# Sequence edits to a nanobody directed at the C1q domain of Cerebellin-4

The target is the C1q domain of human Cerebellin-4: AANSKVAFSAVRSTNHEPSEMSNKTRIIYFDQILVNVGNFFTLESVFVAPRKGIYSFSFHVIKVYQSQTIQVNLMLNGKPVISAFAGDKDVTREAATNGVLLYLDKEDKVYLKLEKGNLVGGWQYSTFSGFLVFPL

The starting nanobody, numbered sequentially rather than by an antibody scheme, is: QLQLVETGGGLVKPGGSLRLSCVVSGFTVSKSYMAWVRQAPGKELEWVSDIFQYVNDYYYADSVKGRFTISTDNAKNTLYLQMSSLKPEDTAVYYCARDVGISGDEYDYWGQGTQVTVSS

Predicted complex (target, then binder):
């Protein structure tokens, strides 16, 4: 199969308010796919690299509720690679955002995880995207 | 049709071990966050552990760390909780559940529960 065209862009298209009982970390699911060339971004919101190469990733996770901080980790095979933080005690929309180039091997899994906080009040239009810069 | 069925509960002495099983039909266990949640008599539900096997993501409540191990058998579509060094405070009904919350603890499907009693 042709693995030279790899790109995805996912967005959260609706607000979802999780249970108030939650204080656990979780993978962040995206419900709308804008781009998925090669179909390597799965329904579980996990990118699975089809080949060895250098890949670019970026994410922008919005929070709206005051009085909490979120931490978003970009995970590679279960290990955090980079993080982003957003939040303070004021009433503002904020985004946890970061980006990185990564060396990946075939079948490496990349996904976002909410390490701290919650997305109560909505996180609509949060995004996660990535593409193959070049194969190795 | 989605179904989760727990087994493996029983009466055990303090310090003992049990393995709970949750056989799942209707969805793939390894591609969901699966959780064990317990309810002691007269208490609120307490999250125990969860797993997202697809990315090797495992978590435990502080009260059970080092004593309990969550796992899956993907061929049997089954979730397990291996409990050791059991204490009287582990006495509860244990449920398996599918967790769909972005921040966790949003369970859309539950098993019927299995009773674990730790008593001398």
């Amino acid at each position: 199969a042709a693995n030279s065209k790899v790109a995805f862009s996912a967005v959260r298209s609706t607000n979802h308010e999780p249970s108030e009982m939650s204080n656990k970390t979780r993978i962040i699911y995206f419900d709308q796919i804008l781009v998925n060339v090669g179909n390597f971004f799965t329904l579980e919101s996990v990118f699975v690299a089809p080949r060895k190469g250098i890949y670019s990733f970026s994410f922008h996770v919005i929070k709206v509720y005051q009085s909490q901080t979120i931490q978003v980790n970009l995970m590679l095979n279960g290990k955090p690679v980079i993080s982003a933080f957003a939040g303070d005690k004021d009433v503002t929309r904020e985004a946890a955002t970061n980006g990185v180039l990564l060396y990946l091997d075939k079948e490496d899994k990349v996904y976002l995880k909410l390490e701290k906080g919650n997305l109560v009040g909505g996180w609509q239009y949060s995004t996660f995207s990535g593409f193959l810069v070049f194969p190795l | 049709q989605l179904q989760l069925v727990e087994t493996g509960g029983g009466l055990v002495k303090p310090g003992g071990s049990l393995r709970l099983s949750c056989v799942v039909s209707g969805f793939t266990v390894s591609k969901s966050y699966m959780a064990w949640v317990r309810q002691a008599p007269g208490k609120e539900l307490e999250w125990v552990s969860d797993i997202f096997q697809y990315v090797n993501d495992y978590y435990y409540a502080d009260s059970v760390k080092g004593r309990f191990t969550i796992s899956t058998d993907n061929a049997k579509n089954t979730l397990y909780l291996q409990m050791s060094s059991l204490k009287p405070e582990d006495t509860a009904v244990y449920y398996c559940a599918r967790d769909v919350g972005i921040s966790g603890d949003e369970y859309d499907y539950w098993g019927q529960g299995t009773q674990v009693t730790v008593s001398s």

All structures and outcomes are inferred from computational predictions, and none is measured.

1. With D to L at position 105 introduced in CDR3, the predicted affinity of the binder stays equally poor. The edit exchanges a negative charge for a hydrophobic side chain, but neither version can be placed reliably on the target, so there are no contacts to compare. The starting design is retained.

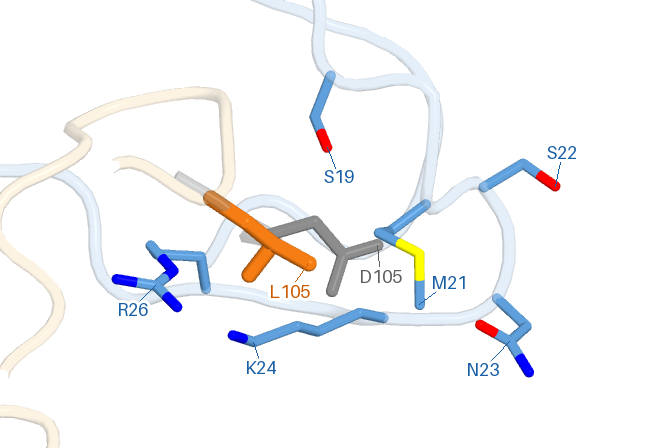
D to L at position 105 is shown with target S19, M21, K24 and R26, the old side chain in gray, the new in orange and the target's residues in blue. In every panel, a dashed line is a polar contact in that particular model; the discussion ignores those that don't recur across predictions.

2. Should D to E at position 99 in CDR3 be adopted, the target is expected to be held more tightly. The binder now has a credible placement, in which E99 forms salt bridges with K24 and R26 of a target loop. Since the charge is unchanged, the gain plausibly comes from the extra methylene group, which lets the carboxylate reach farther. This becomes the best design so far.

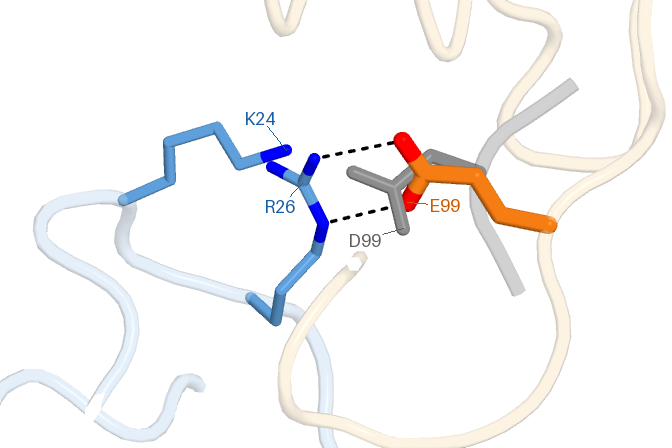
D to E at position 99 is shown with target K24 and R26.

3. If Y to F at position 54 and S to N at position 103 are made together, the binder is predicted to bind better. In CDR2, F54 rests against the target's strand residues V46 and K109 just as the tyrosine does, suggesting that the hydroxyl is dispensable. In CDR3, S103 grazes target H16 and S22, whereas N103 grazes E17 and S19. These contacts do not explain the gain, and neither edit can be credited alone. Both are carried forward.

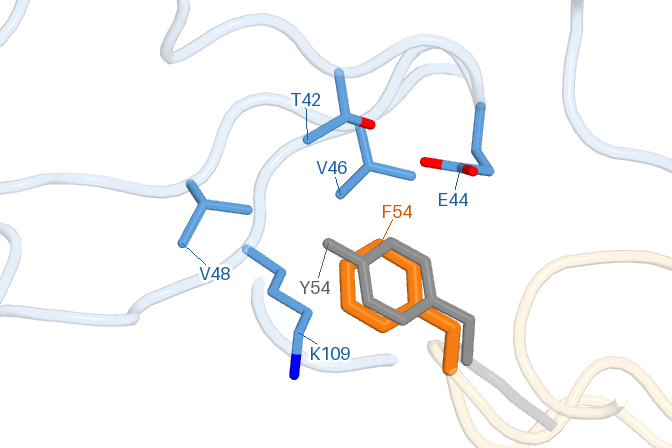
Y to F at position 54 is shown with target E44, V46, V48 and K109.

4. When G to L at position 101 and D to G at position 105 are applied in CDR3, modelled binding strengthens. L101 lies against target Y29, which the glycine only brushes. G105 gives up the aspartate's hydrogen bond to target S19 and its packing with S19 and M21. Between the two, binder I102 gains a backbone hydrogen bond to target R12 and exchanges contact with target I28 for T14. Added hydrophobic surface and a more pliable loop may both contribute, and the pair is kept.

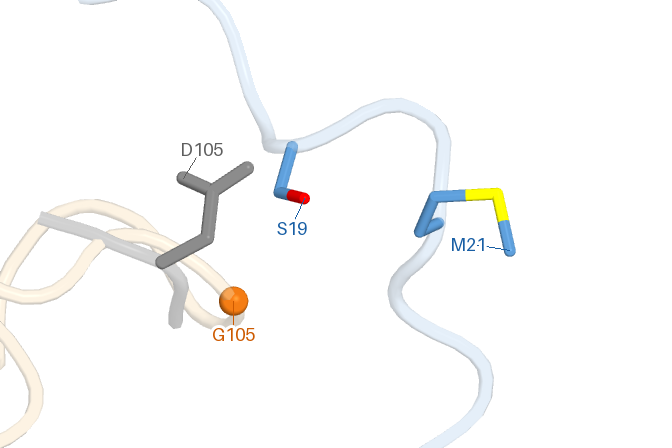
D to G at position 105 is shown with target S19 and M21.

5. The edit I to A at position 102 is predicted to be favorable for binding. The isoleucine contacts target R12, T14 and Y29; the alanine keeps only the packing with Y29 and the backbone hydrogen bond to R12. An improvement despite lost contacts suggests that the branched side chain fits awkwardly here, while a methyl group suffices. A102 joins the best design so far.

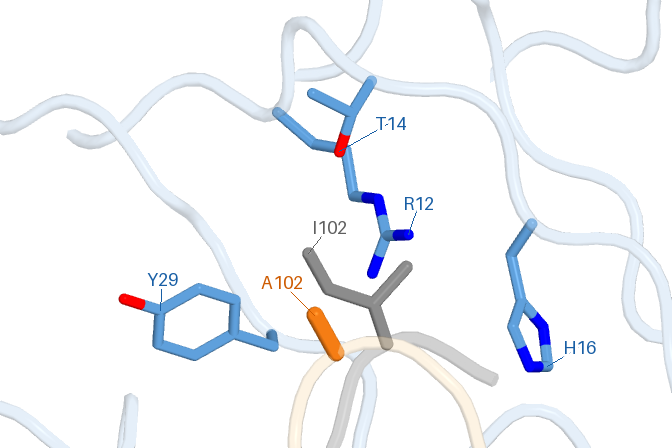
I to A at position 102 is shown with target R12, T14, H16 and Y29.

6. With K to R at position 31 introduced in CDR1, the computed affinity rises slightly. Both side chains lie against target E44, but only the arginine forms a salt bridge with it, perhaps because its broad guanidinium group meets the carboxylate more readily. The edit is retained.

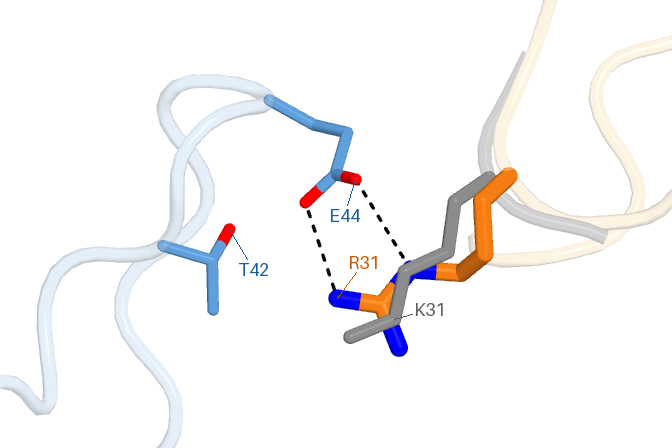
K to R at position 31 is shown with target T42 and E44.

7. Should Y to E at position 59 and A to E at position 102 be adopted, the target is expected to be held more weakly. In CDR2, E59 still touches and hydrogen-bonds to target T25, but lacks the tyrosine's contacts with K24, K113 and the T25 backbone. E102 adds hydrogen bonds to target T14 and H16, yet brings its charge close to target D31. Elsewhere, binder D50 loses its salt bridge with target R26, although binder E99 gains one with K24. Repulsion from D31 may contribute, but the two edits cannot be separated, and neither is kept.

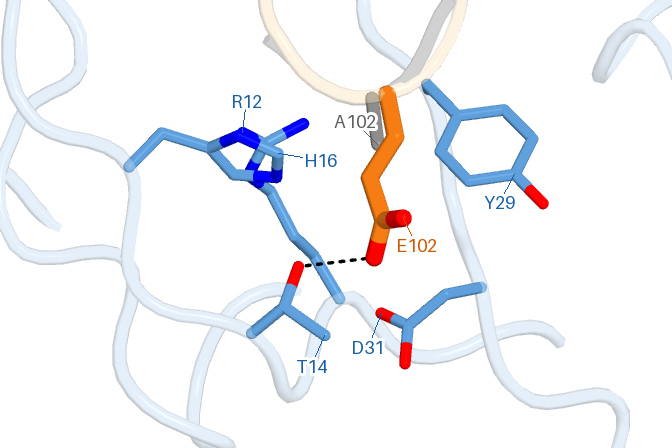
A to E at position 102 is shown with target R12, T14, H16, Y29 and D31.

8. If Y to Q at position 33 and A to S at position 102 are made, the binder is predicted to bind far worse. In CDR1, Y33 sits against target R26, whereas Q33 only skims R26 and I27. S102 reproduces the alanine's contacts, although binder N103 and G104 lose their hydrogen bonds to the backbone of target E17 and S19. Removal of the aromatic ring is a plausible cause, but an effect of the serine on CDR3 cannot be excluded. Both edits are discarded.

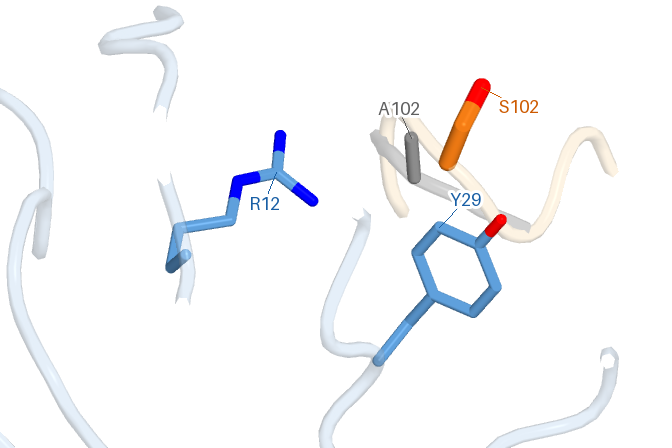
A to S at position 102 is shown with target R12 and Y29.

9. When N to L at position 103 is applied, modelled binding weakens. The asparagine's hydrogen bond to the backbone of target E17 gives way to one from the leucine's backbone to target H16. Binder A102 also bonds to H16 but leaves target R12 and Y29, and binder L101 leaves target E44. A hydrophobic side chain in this polar setting therefore seems to unsettle its CDR3 neighbors. The binder keeps N103.

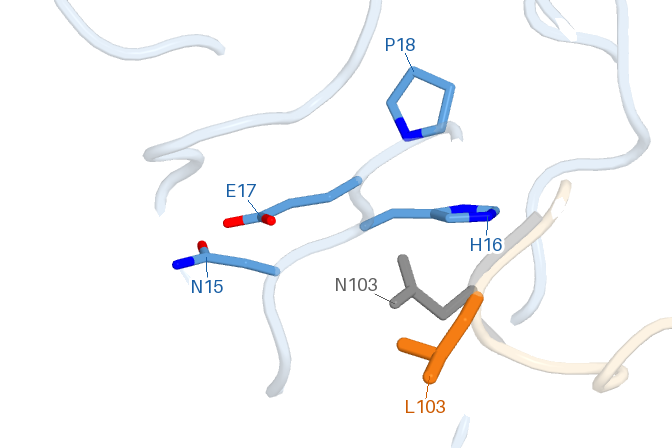
N to L at position 103 is shown with target N15, H16, E17 and P18.

10. The combination of A to E at position 102 and N to L at position 103 is predicted to be strongly unfavorable for binding. Both positions lose their hydrogen bonds, retaining only marginal contact with target R12 and E17 respectively, and position 102 no longer meets target Y29. Binder G104 also loses its backbone bond to target S19. Because the decline exceeds that with L103 alone, the glutamate appears to add a cost in this context, perhaps through its length. Design 6 remains the best design so far.

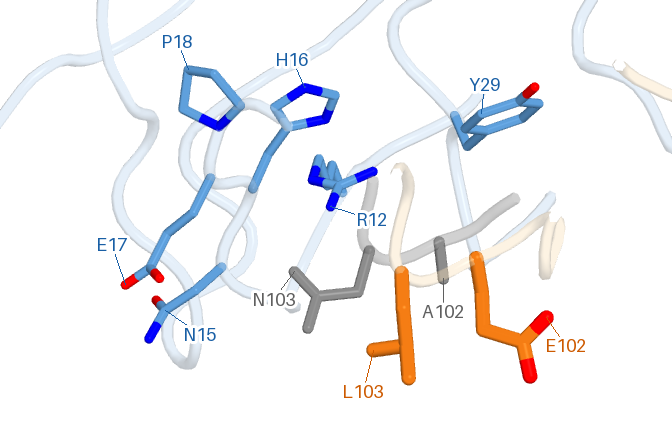
A to E at position 102 and N to L at position 103 are shown with target R12, H16, E17 and Y29.

11. With L to W at position 101 and A to Y at position 102 introduced, the predicted affinity falls. W101 meets the same target residues as the leucine, Y29 and E44, while Y102 keeps the contact with Y29 but loses the backbone hydrogen bond to target R12. Hydrogen bonds from binder positions 103 to 105 are also lost or rearranged. Two large rings may be more than this stretch can accommodate, and the pair is set aside.

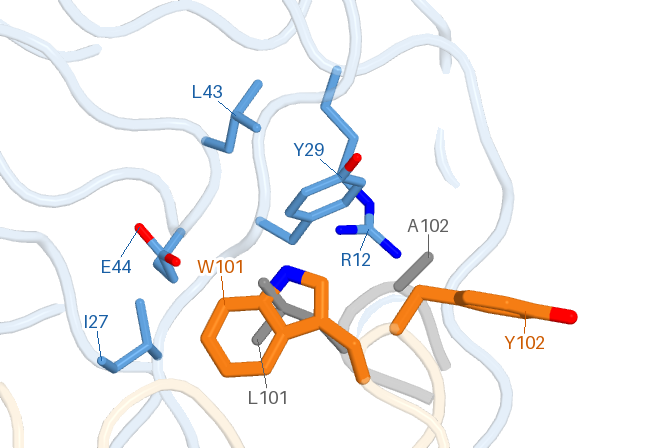
L to W at position 101 and A to Y at position 102 are shown with target R12, Y29 and E44.

12. Should A to D at position 102 and N to R at position 103 be adopted, the target is expected to be held about as tightly. D102 forms a salt bridge with target R12 and a hydrogen bond to H16, and R103 forms a salt bridge with target E20. However, the binder shifts, losing hydrogen bonds to the backbone of target E17 and S19 and some packing against target M21 and E44. Gains and losses apparently cancel, and neither edit is carried forward.

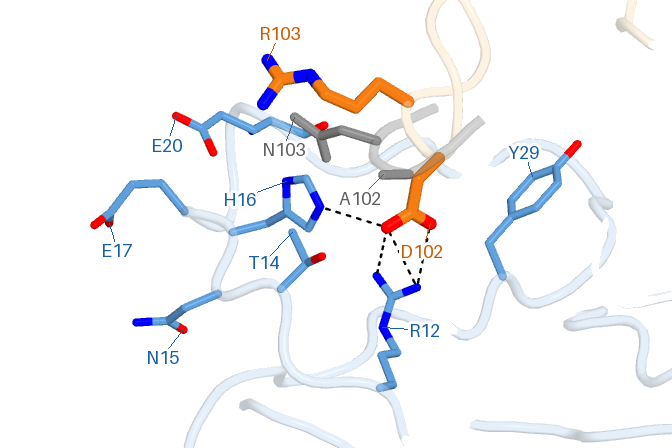
A to D at position 102 and N to R at position 103 are shown with target R12, H16, E20 and Y29.

13. If Y to T at position 59 is made, the binder is predicted to bind about equally well. The tyrosine's contacts with target K24, T25 and K113 are replaced by packing and a hydrogen bond with target N23, and the backbone of binder F54 gains a bond to target K109. The ring thus seems replaceable when other contacts compensate. The best design so far retains Y59.

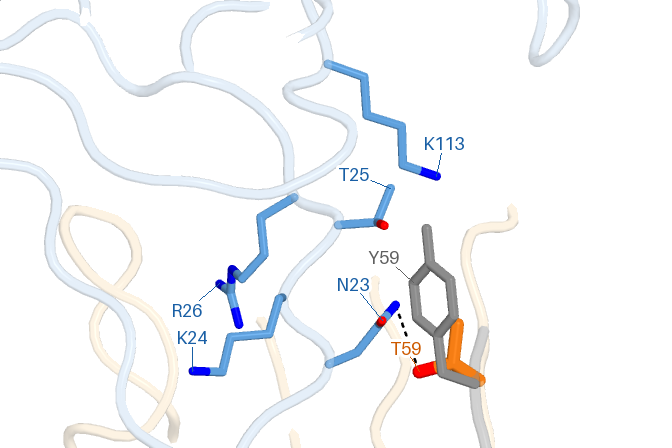
Y to T at position 59 is shown with target N23, K24, T25 and K113.

14. When V to I at position 55 and G to P at position 104 are applied, modelled binding strengthens. In CDR2, I55 preserves the valine's contacts with target V46 and Y111 and extends to I27. P104, which has no amide hydrogen to donate, trades the glycine's backbone bond with target S19 for packing against H16 and R26. Binder N103 and G105 lose hydrogen bonds, but target K24 gains a salt bridge from binder E99 and a hydrogen bond from binder Y107. Fuller hydrophobic packing, a stiffer CDR3, or both may be responsible. Both edits are kept.

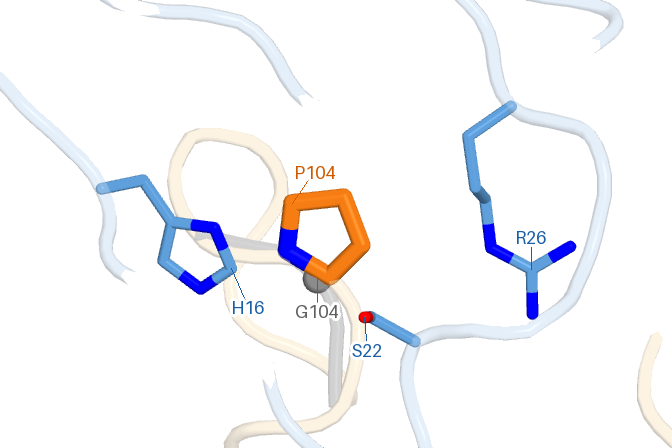
G to P at position 104 is shown with target H16, S22 and R26.

Design 14 is the best overall, with a confidently modelled interface and far better predicted binding than the start. It carries the new residues R31, F54, I55, E99, L101, A102, N103, P104 and G105, and its sequence is: QLQLVETGGGLVKPGGSLRLSCVVSGFTVSRSYMAWVRQAPGKELEWVSDIFQFINDYYYADSVKGRFTISTDNAKNTLYLQMSSLKPEDTAVYYCAREVLANPGEYDYWGQGTQVTVSS

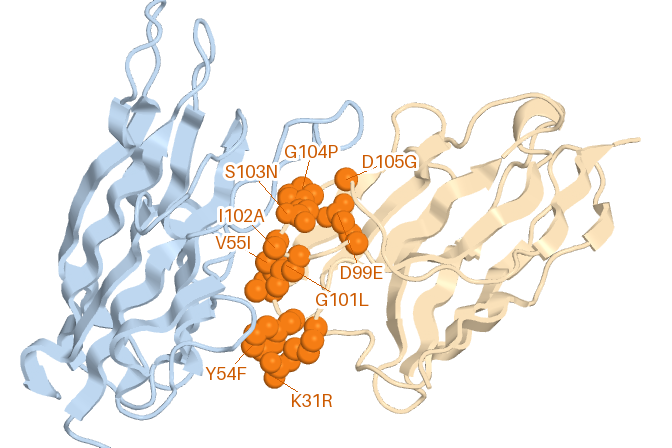
The final complex is shown with the target in pale blue, the binder in pale orange and the side chains that differ from the start as orange spheres.

The predictions favor a binder that surrounds the target's K24 and R26 with acidic and aromatic side chains. Binder D50 and E99 supply the salt bridges, with glutamate preferred to aspartate at 99, while Y33, W47 and Y107 contact the same loop. On the target's strands, they favor hydrophobic residues at binder positions 54 and 55 against target V46, K109 and Y111. Binder R31 and D57 add charge pairs with target E44 and K113, and position 59 accepts tyrosine or threonine.

In CDR3, the favored arrangement has leucine at 101 against target Y29, a small residue at 102 whose backbone reaches target R12, a polar residue at 103, and proline and glycine at 104 and 105. The predictions disfavor isoleucine at 102 and leucine at 103, the latter especially beside glutamate at 102. They also disfavor, on evidence from paired edits only, large aromatics at both 101 and 102, glutamates at both 59 and 102, and glutamine at 33 with serine at 102.